# Nanobody design review for archaeal ribosomal protein eL30

The target was the archaeal large ribosomal subunit protein eL30: MDLNKSIRMAVDTGKVLLGVDKTMKAALNGGAKLIIVSANCPLTRRQDLKHFSQLSDVPVLDYVGSSVELGNTCGKPFPVSAMAVFEAGNSDLLEAAIKK

The starting nanobody, numbered sequentially along its chain, was: QVQLVESGGGLVQAGGSLRLSCAASGRTSGIDSMGWYRQAPGKQRELVAAILGDVFLFYGDFVKGRFTISRGNAKNTVYLQMNSLSVEDTAVYYCAASEKSAGFRLLRNEGEVDYWGQGTQVTVSS

Folding the sequences together gives this model.
Amino acid sequence: MDLNKSIRMAVDTGKVLLGVDKTMKAALNGGAKLIIVSANCPLTRRQDLKHFSQLSDVPVLDYVGSSVELGNTCGKPFPVSAMAVFEAGNSDLLEAAIKK
Amino acid sequence: QVQLVESGGGLVQAGGSLRLSCAASGRTSGIDSMGWYRQAPGKQRELVAAILGDVFLFYGDFVKGRFTISRGNAKNTVYLQMNSLSVEDTAVYYCAASEKSAGFRLLRNEGEVDYWGQGTQVTVSS
């Protein structure tokens, strides 16, 4: 129900990469199940992520909050402009985010 | 039962703006996601924008930054601010909502919508 808690659980118990550069490499290499992008992620980086994710068929979701807010949600002391989720661990995040 | 009531539609000149509102009433505590679909004459209904579980935003590719979805302070209301309108935006706009805990997936396809509004006509003249 609380998707912010779902994001944190995926970070704590799953397999994720945090940061726009790492997320970009994940989009290019494949294997990610979900990409999340902050509201203030720079436009050119957001466009590149969406482009590469279409090529690798990885869903991209926009987070309502800033990179500071997403970083806080991830339990990190740094801003997170983008993140890649490979395994949700104990989280329902992937079921909530990408199933039809 | 949940009822969705749209308002704010109407006639506007190209380049203009409109703000749509949708209020949910009834047993609204189970609603997880709210959003907007539209249907132009002769076309299939398409997702315009959604707020998924108060965490994620989604916009159709055709929006191109012109529209903004937001939720009201009472959480049972959703708004669609539409700027830079063109004749291609002419359609009936429908409020949509879903109850399931996996809610933001449920607004990606119209078959997964639990509740529809009656629709509000938006007409953009050149």

All structures and binding outcomes here were computed, and none was checked by experiment.

Step 1. With G53V, D54V and L57N in the binder, predicted affinity was lower. In the starting CDR2, G53 grazed target L3 and D54 grazed target V64, while L57 lay against V64 and made a backbone hydrogen bond with target D62. The variant had no reliable pose, so the loss could not be traced to a particular swap.

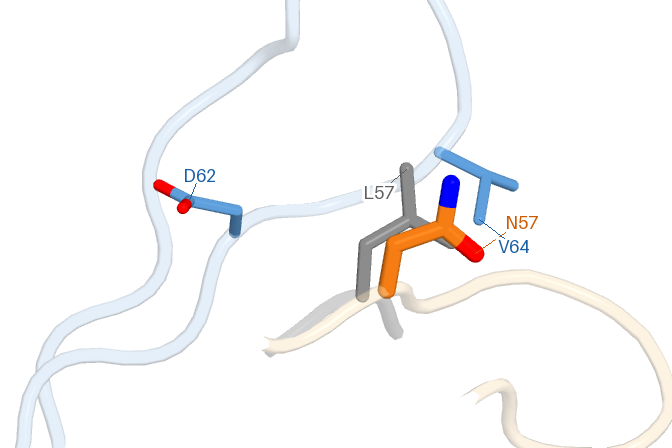
L57N overlaid on the earlier pose, with the old side chain gray, the new one orange and target D62 and V64 blue. Throughout, dashed lines are the polar contacts of just the one model drawn; only those that persist from model to model count as bonds in the text.

Step 2. Binding was modelled for D32I, R105I and N109W, which hurt it. D32 in CDR1 had rested on target M1; in CDR3, R105 had brushed target A96 and N109 had no lasting contact. The swaps may have left hydrophobic groups exposed at the rim, though no dependable structure emerged to show it.

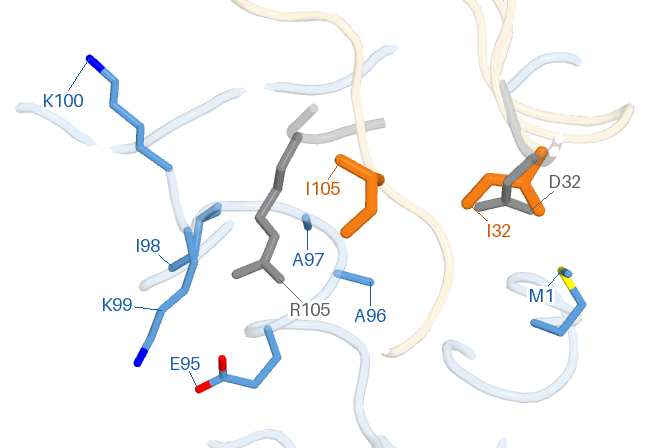
R105I and D32I overlaid on the earlier pose, near target M1 and A96.

Step 3. Predicted affinity for L57Y, R105W and E112Q was compromised. Aromatic rings replaced the leucine against target V64 and the arginine beside target A96, while binder E112 had made no steady contact. The complex was too uncertain to reveal whether either ring fitted.

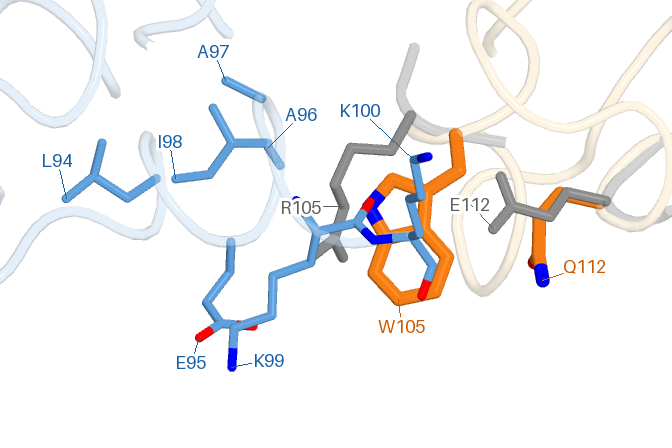
R105W and E112Q overlaid on the earlier pose, beside target L94 through K100.

Step 4. The computed effect of L52I, F56L and A102K was unfavorable for binding. F56 in CDR2 had occupied a hydrophobic patch formed by target L3, I7, I36, L61, Y63 and L93. Binder L52 had only skimmed target L3, and A102 had no regular partner. With the variant's placement unresolved, these contacts did not identify the cause.

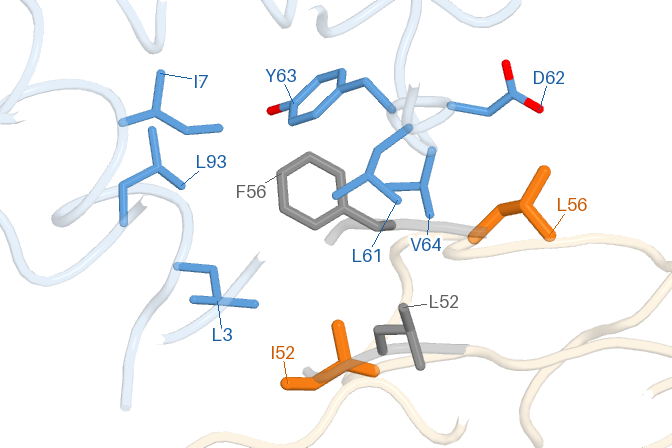
F56L and L52I overlaid on the earlier pose, with target L3, I7, L61 and Y63.

Step 5. As for L52K, L57M and E112K, the nanobody was predicted to bind worse, with no convincing pose. Lysine at 52 brought a charge near the hydrophobic target L3, a plausible cost. That could not be separated from the more flexible methionine beside target V64 or the charge reversal in CDR3.

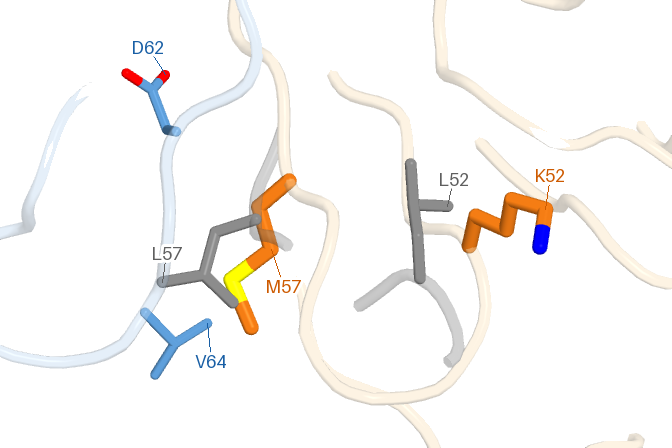
L57M and L52K with target D62 and V64.

Step 6. Once F56M, L57G and E112Y were in the sequence, expected affinity fell. The binder gave up both its ring in the hydrophobic patch and its side chain against target V64. Glycine may also have loosened the backbone that paired with target D62, but the new contacts could not be established.

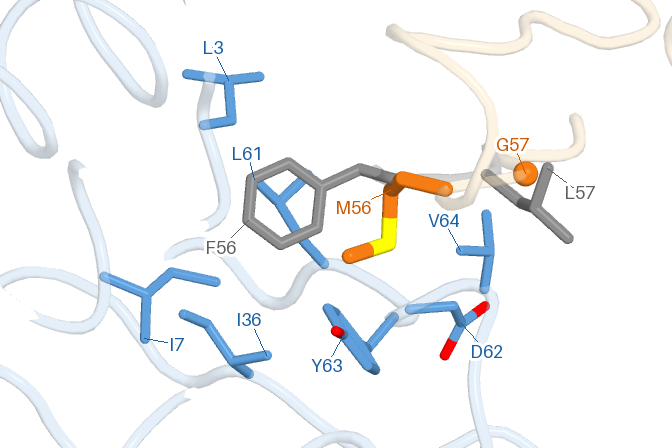
F56M and L57G overlaid on the earlier pose, with target L3 and L61 through V64.

Step 7. The swaps F56V, F104E and R105Y hurt predicted binding and left the pose uncertain. F104 in CDR3 had covered target L3, L61, A96 and A97, a nonpolar surface that probably suited glutamate poorly. Valine at 56 also offered less reach into the neighboring patch, while tyrosine at 105 altered only a marginal contact.

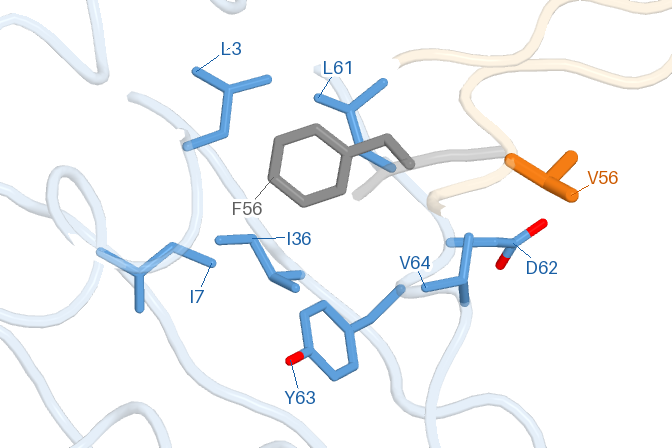
F56V overlaid on the earlier pose, facing target L3, I7, I36, L61 and Y63.

Step 8. Modelled affinity for D32N, F56L and E99D was reduced. Asparagine removed the charge beside target M1, leucine kept position 56 hydrophobic, and aspartate shortened a CDR3 residue with no stable contact. Although these swaps were chemically mild, no trustworthy pose resulted, and the old contacts offered no clear explanation.

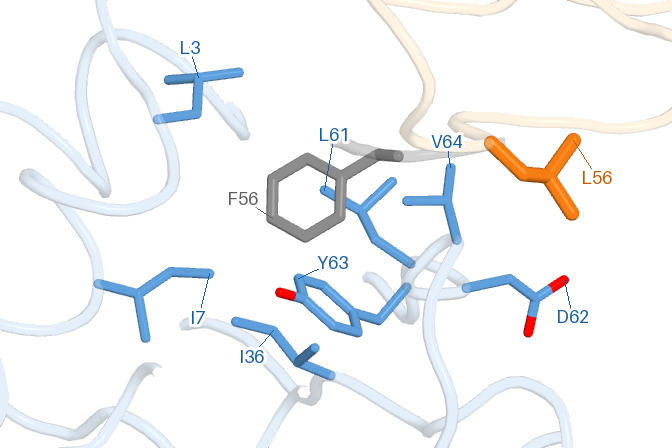
F56L overlaid on the earlier pose, among target L3, I36, L61 and Y63.

Step 9. The predicted effect of L57A, A102W and R105F on binding was unfavorable. Alanine trimmed the side chain against target V64, although a backbone bond to target D62 remained chemically possible. The new CDR3 aromatics replaced residues with little or no contact and might have disturbed that loop; the model was too uncertain to tell.

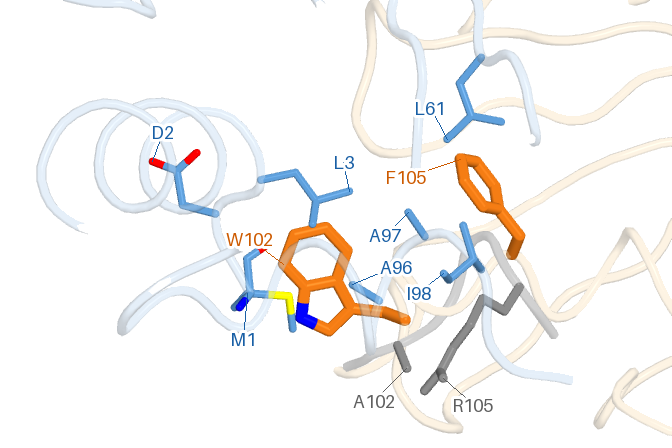
R105F and A102W overlaid on the earlier pose, near target M1, L3, A96 and A97.

Step 10. With G53L, R105S and N109G, the nanobody ended up binding worse in the prediction and found no settled position. G53 and R105 had only grazed target L3 and A96, respectively, so little direct contact was at stake. Replacing one glycine and introducing another may instead have changed the loop shapes.

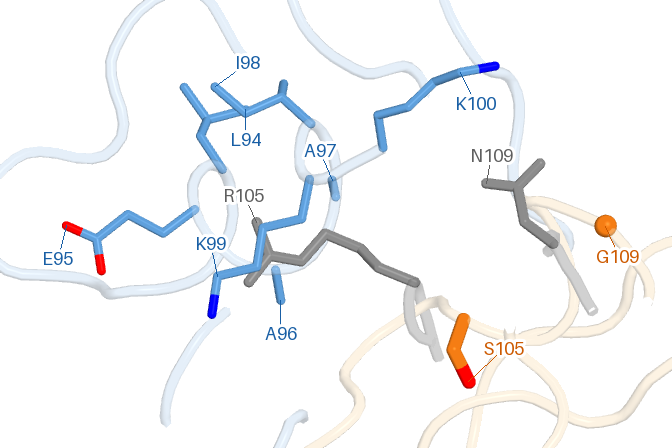
R105S and N109G beside target L94 through K100.

Step 11. After S33T, G53D and F56L, computed affinity was lower, and the starting design remained the incumbent. S33 in CDR1 had made no persistent contact. Aspartate at 53 put a charge near target L3 and, like valine and leucine earlier, removed glycine's backbone freedom. That made it a suspect, but without a credible pose its role stayed unproven.

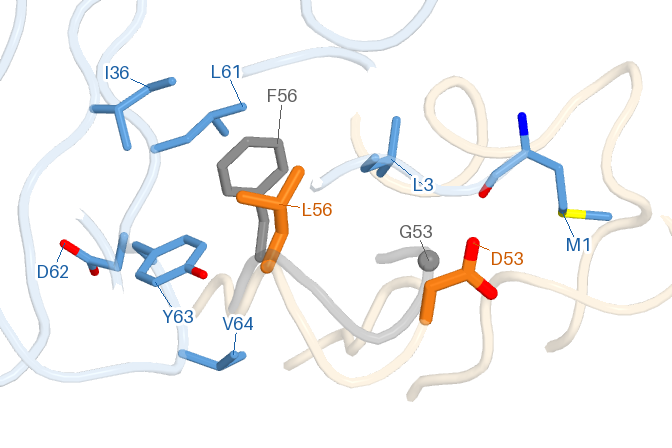
F56L and G53D overlaid on the earlier pose, with target M1, L3, L61 and Y63.

Step 12. Binding was modelled for F56L, L57A and F58N, which helped it, and this variant became the incumbent. L56 held target L3, I36, L61 and Y63 but no longer reached I7 or L93. A57 lost the packing against target V64 and kept the backbone bond to D62. N58 settled against target L61, where F58 had made no steady contact.

The pose shifted, bringing binder L52 onto target L3 and binder Y59 onto target D62. Smaller side chains may have let CDR2 seat along more of its length. F56L and L57A had both appeared in losing combinations, which suggested that F58N or the particular grouping mattered, though no variant isolated it.

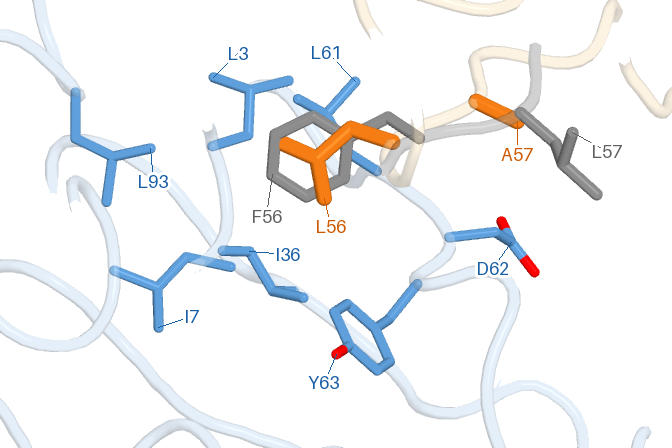
F56L and L57A with target L3, I36, L61, D62 and Y63.

Step 13. Predicted affinity for D54W, Y59E and F104E was severely compromised relative to the new incumbent. D54 had skimmed target V64, Y59 had lain on target D62, and F104 had by now rested only on target L61. No reliable pose remained. The glutamates plausibly clashed in chemistry, one facing another acid and the other a hydrophobic side chain.

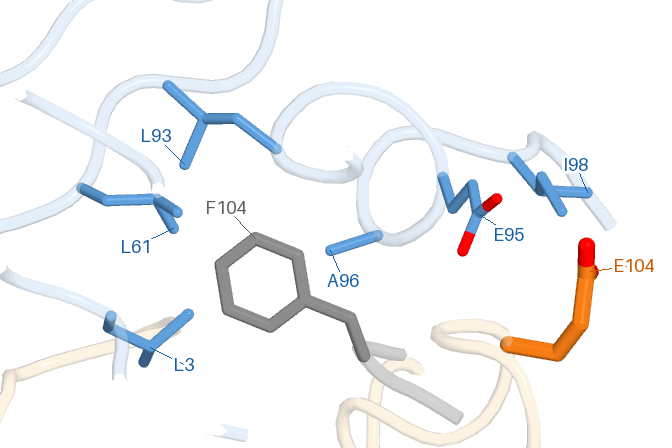
F104E overlaid on the earlier pose, near target L3, L61, L93 and A96.

Step 14. The computed effect of I51V, L56Y and Y59K was strongly unfavorable for binding. I51 had only brushed target V64, but tyrosine at 56 brought bulk and a hydroxyl to the hydrophobic patch, which may have tolerated them poorly. Any attraction between K59 and target D62 failed to rescue the combination, whose placement was unresolved.

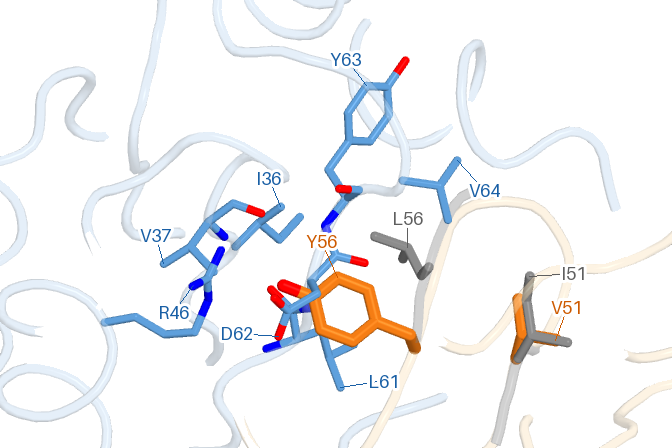
L56Y and I51V overlaid on the earlier pose, with target I36, L61, Y63 and V64.

Step 15. As for A57R, Y59F and R105F, the nanobody was predicted to bind far worse. Arginine added bulk and charge where the backbone paired with target D62, position 59 lost its hydroxyl, and position 105 lost its charge near target A96. Crowding along CDR2 was one possible cause, with no dependable structure to confirm it.

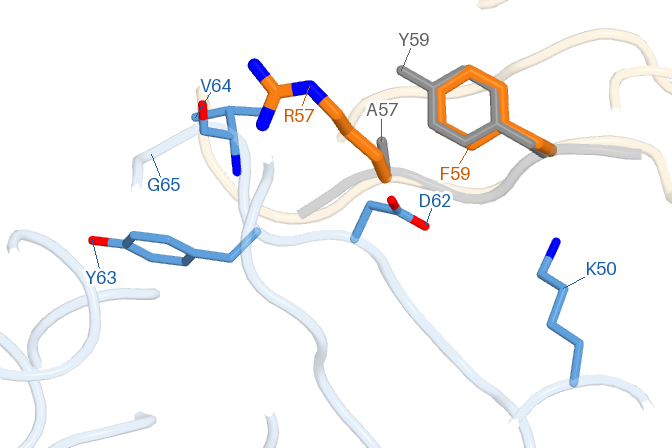
A57R and Y59F overlaid on the earlier pose, beside target K50, D62 and V64.

Step 16. With L52I, D54G and F104W in the sequence, predicted affinity was higher, and all were carried into the incumbent. I52 kept the contact with target L3, and G54 grazed target V64 as aspartate had. W104 exchanged phenylalanine's contact with target L61 for L3, D92 and A96, while binder D61 in the framework gained a salt bridge with target K50. The broader indole probably spanned the helical surface better, and glycine may have eased the CDR2 turn, but the gain belonged to the swaps jointly.

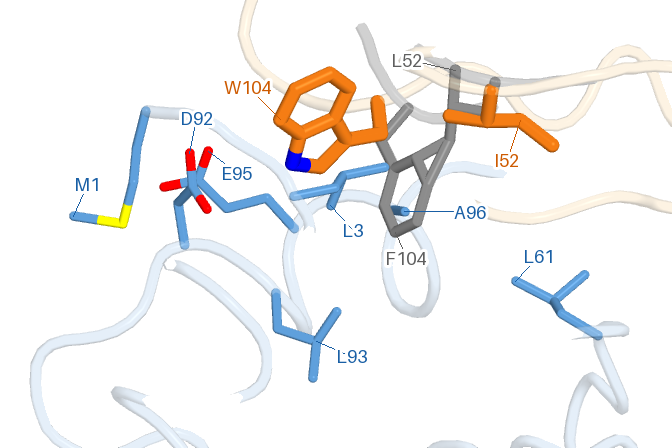
F104W and L52I with target L3, L61, D92 and A96.

Step 17. The swaps L56T, N58Q and A102R hurt modelled binding badly, so the incumbent stood. Threonine was shorter and more polar than the leucine lodged among target L3, I36, L61 and Y63, making it the likeliest cause. However, N58 had also touched target L61 and A102 had grazed target E95, and the uncertain pose left their shares unknown.

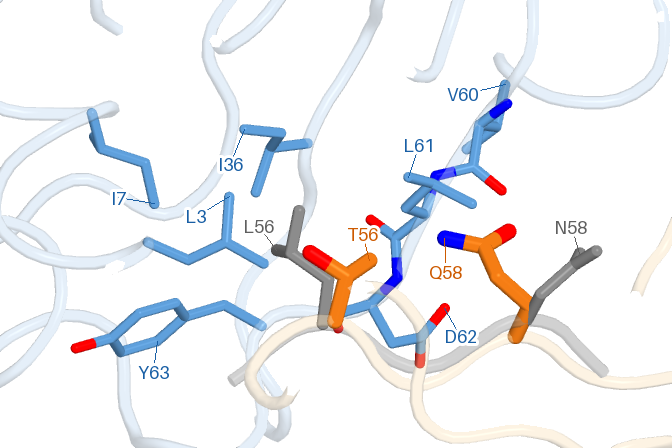
L56T and N58Q overlaid on the earlier pose, with target L3, I36, L61 and Y63.

The best design came from step 16 and carried L52I, D54G, F56L, L57A, F58N and F104W. It was predicted to bind far better than the start, with moderate confidence in its interface.

Its sequence was: QVQLVESGGGLVQAGGSLRLSCAASGRTSGIDSMGWYRQAPGKQRELVAAIIGGVLANYGDFVKGRFTISRGNAKNTVYLQMNSLSVEDTAVYYCAASEKSAGWRLLRNEGEVDYWGQGTQVTVSS

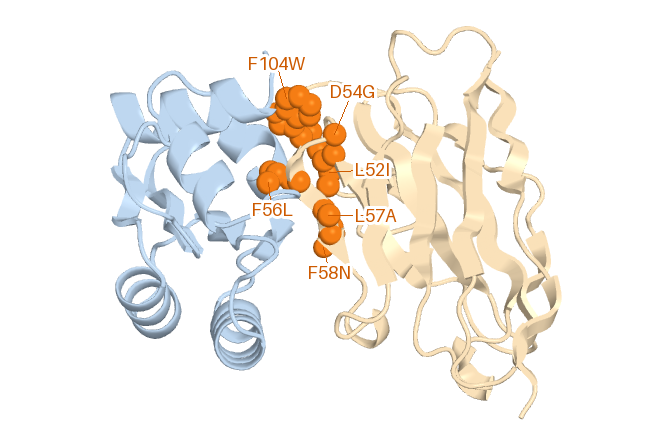
The final complex, with the target pale blue, the binder pale orange and side chains that differ from the start as orange spheres.

The predictions favored a CDR2 that paired along the target's strand, with backbone hydrogen bonds from V55 to target V64 and from A57 to target D62. Aliphatic side chains flanked those bonds: I51 on target V64, I52 on target L3, V55 on target L3, N4 and Y63, and L56 in the hydrophobic patch. Leucine at 56 did well alongside a small alanine at 57 and asparagine at 58. In CDR3, the favored design set a large aromatic, W104, on target L3, D92 and A96, with L106 on target L61 and A96.

Polar contacts bordered this core. Binder Y59 lay on target D62 and made a backbone hydrogen bond to target K50. Binder D61 formed a salt bridge with that lysine and a hydrogen bond with target Q54, and binder K100 paired with target D92.

The predictions disfavored combinations with valine, threonine, methionine or tyrosine at binder position 56, glutamate at 104, or any tested replacement of G53, Y59 or R105. Because every swap came with others, these are cautions about combinations, and a swap that lost in one setting could still belong to a better predicted binder in another.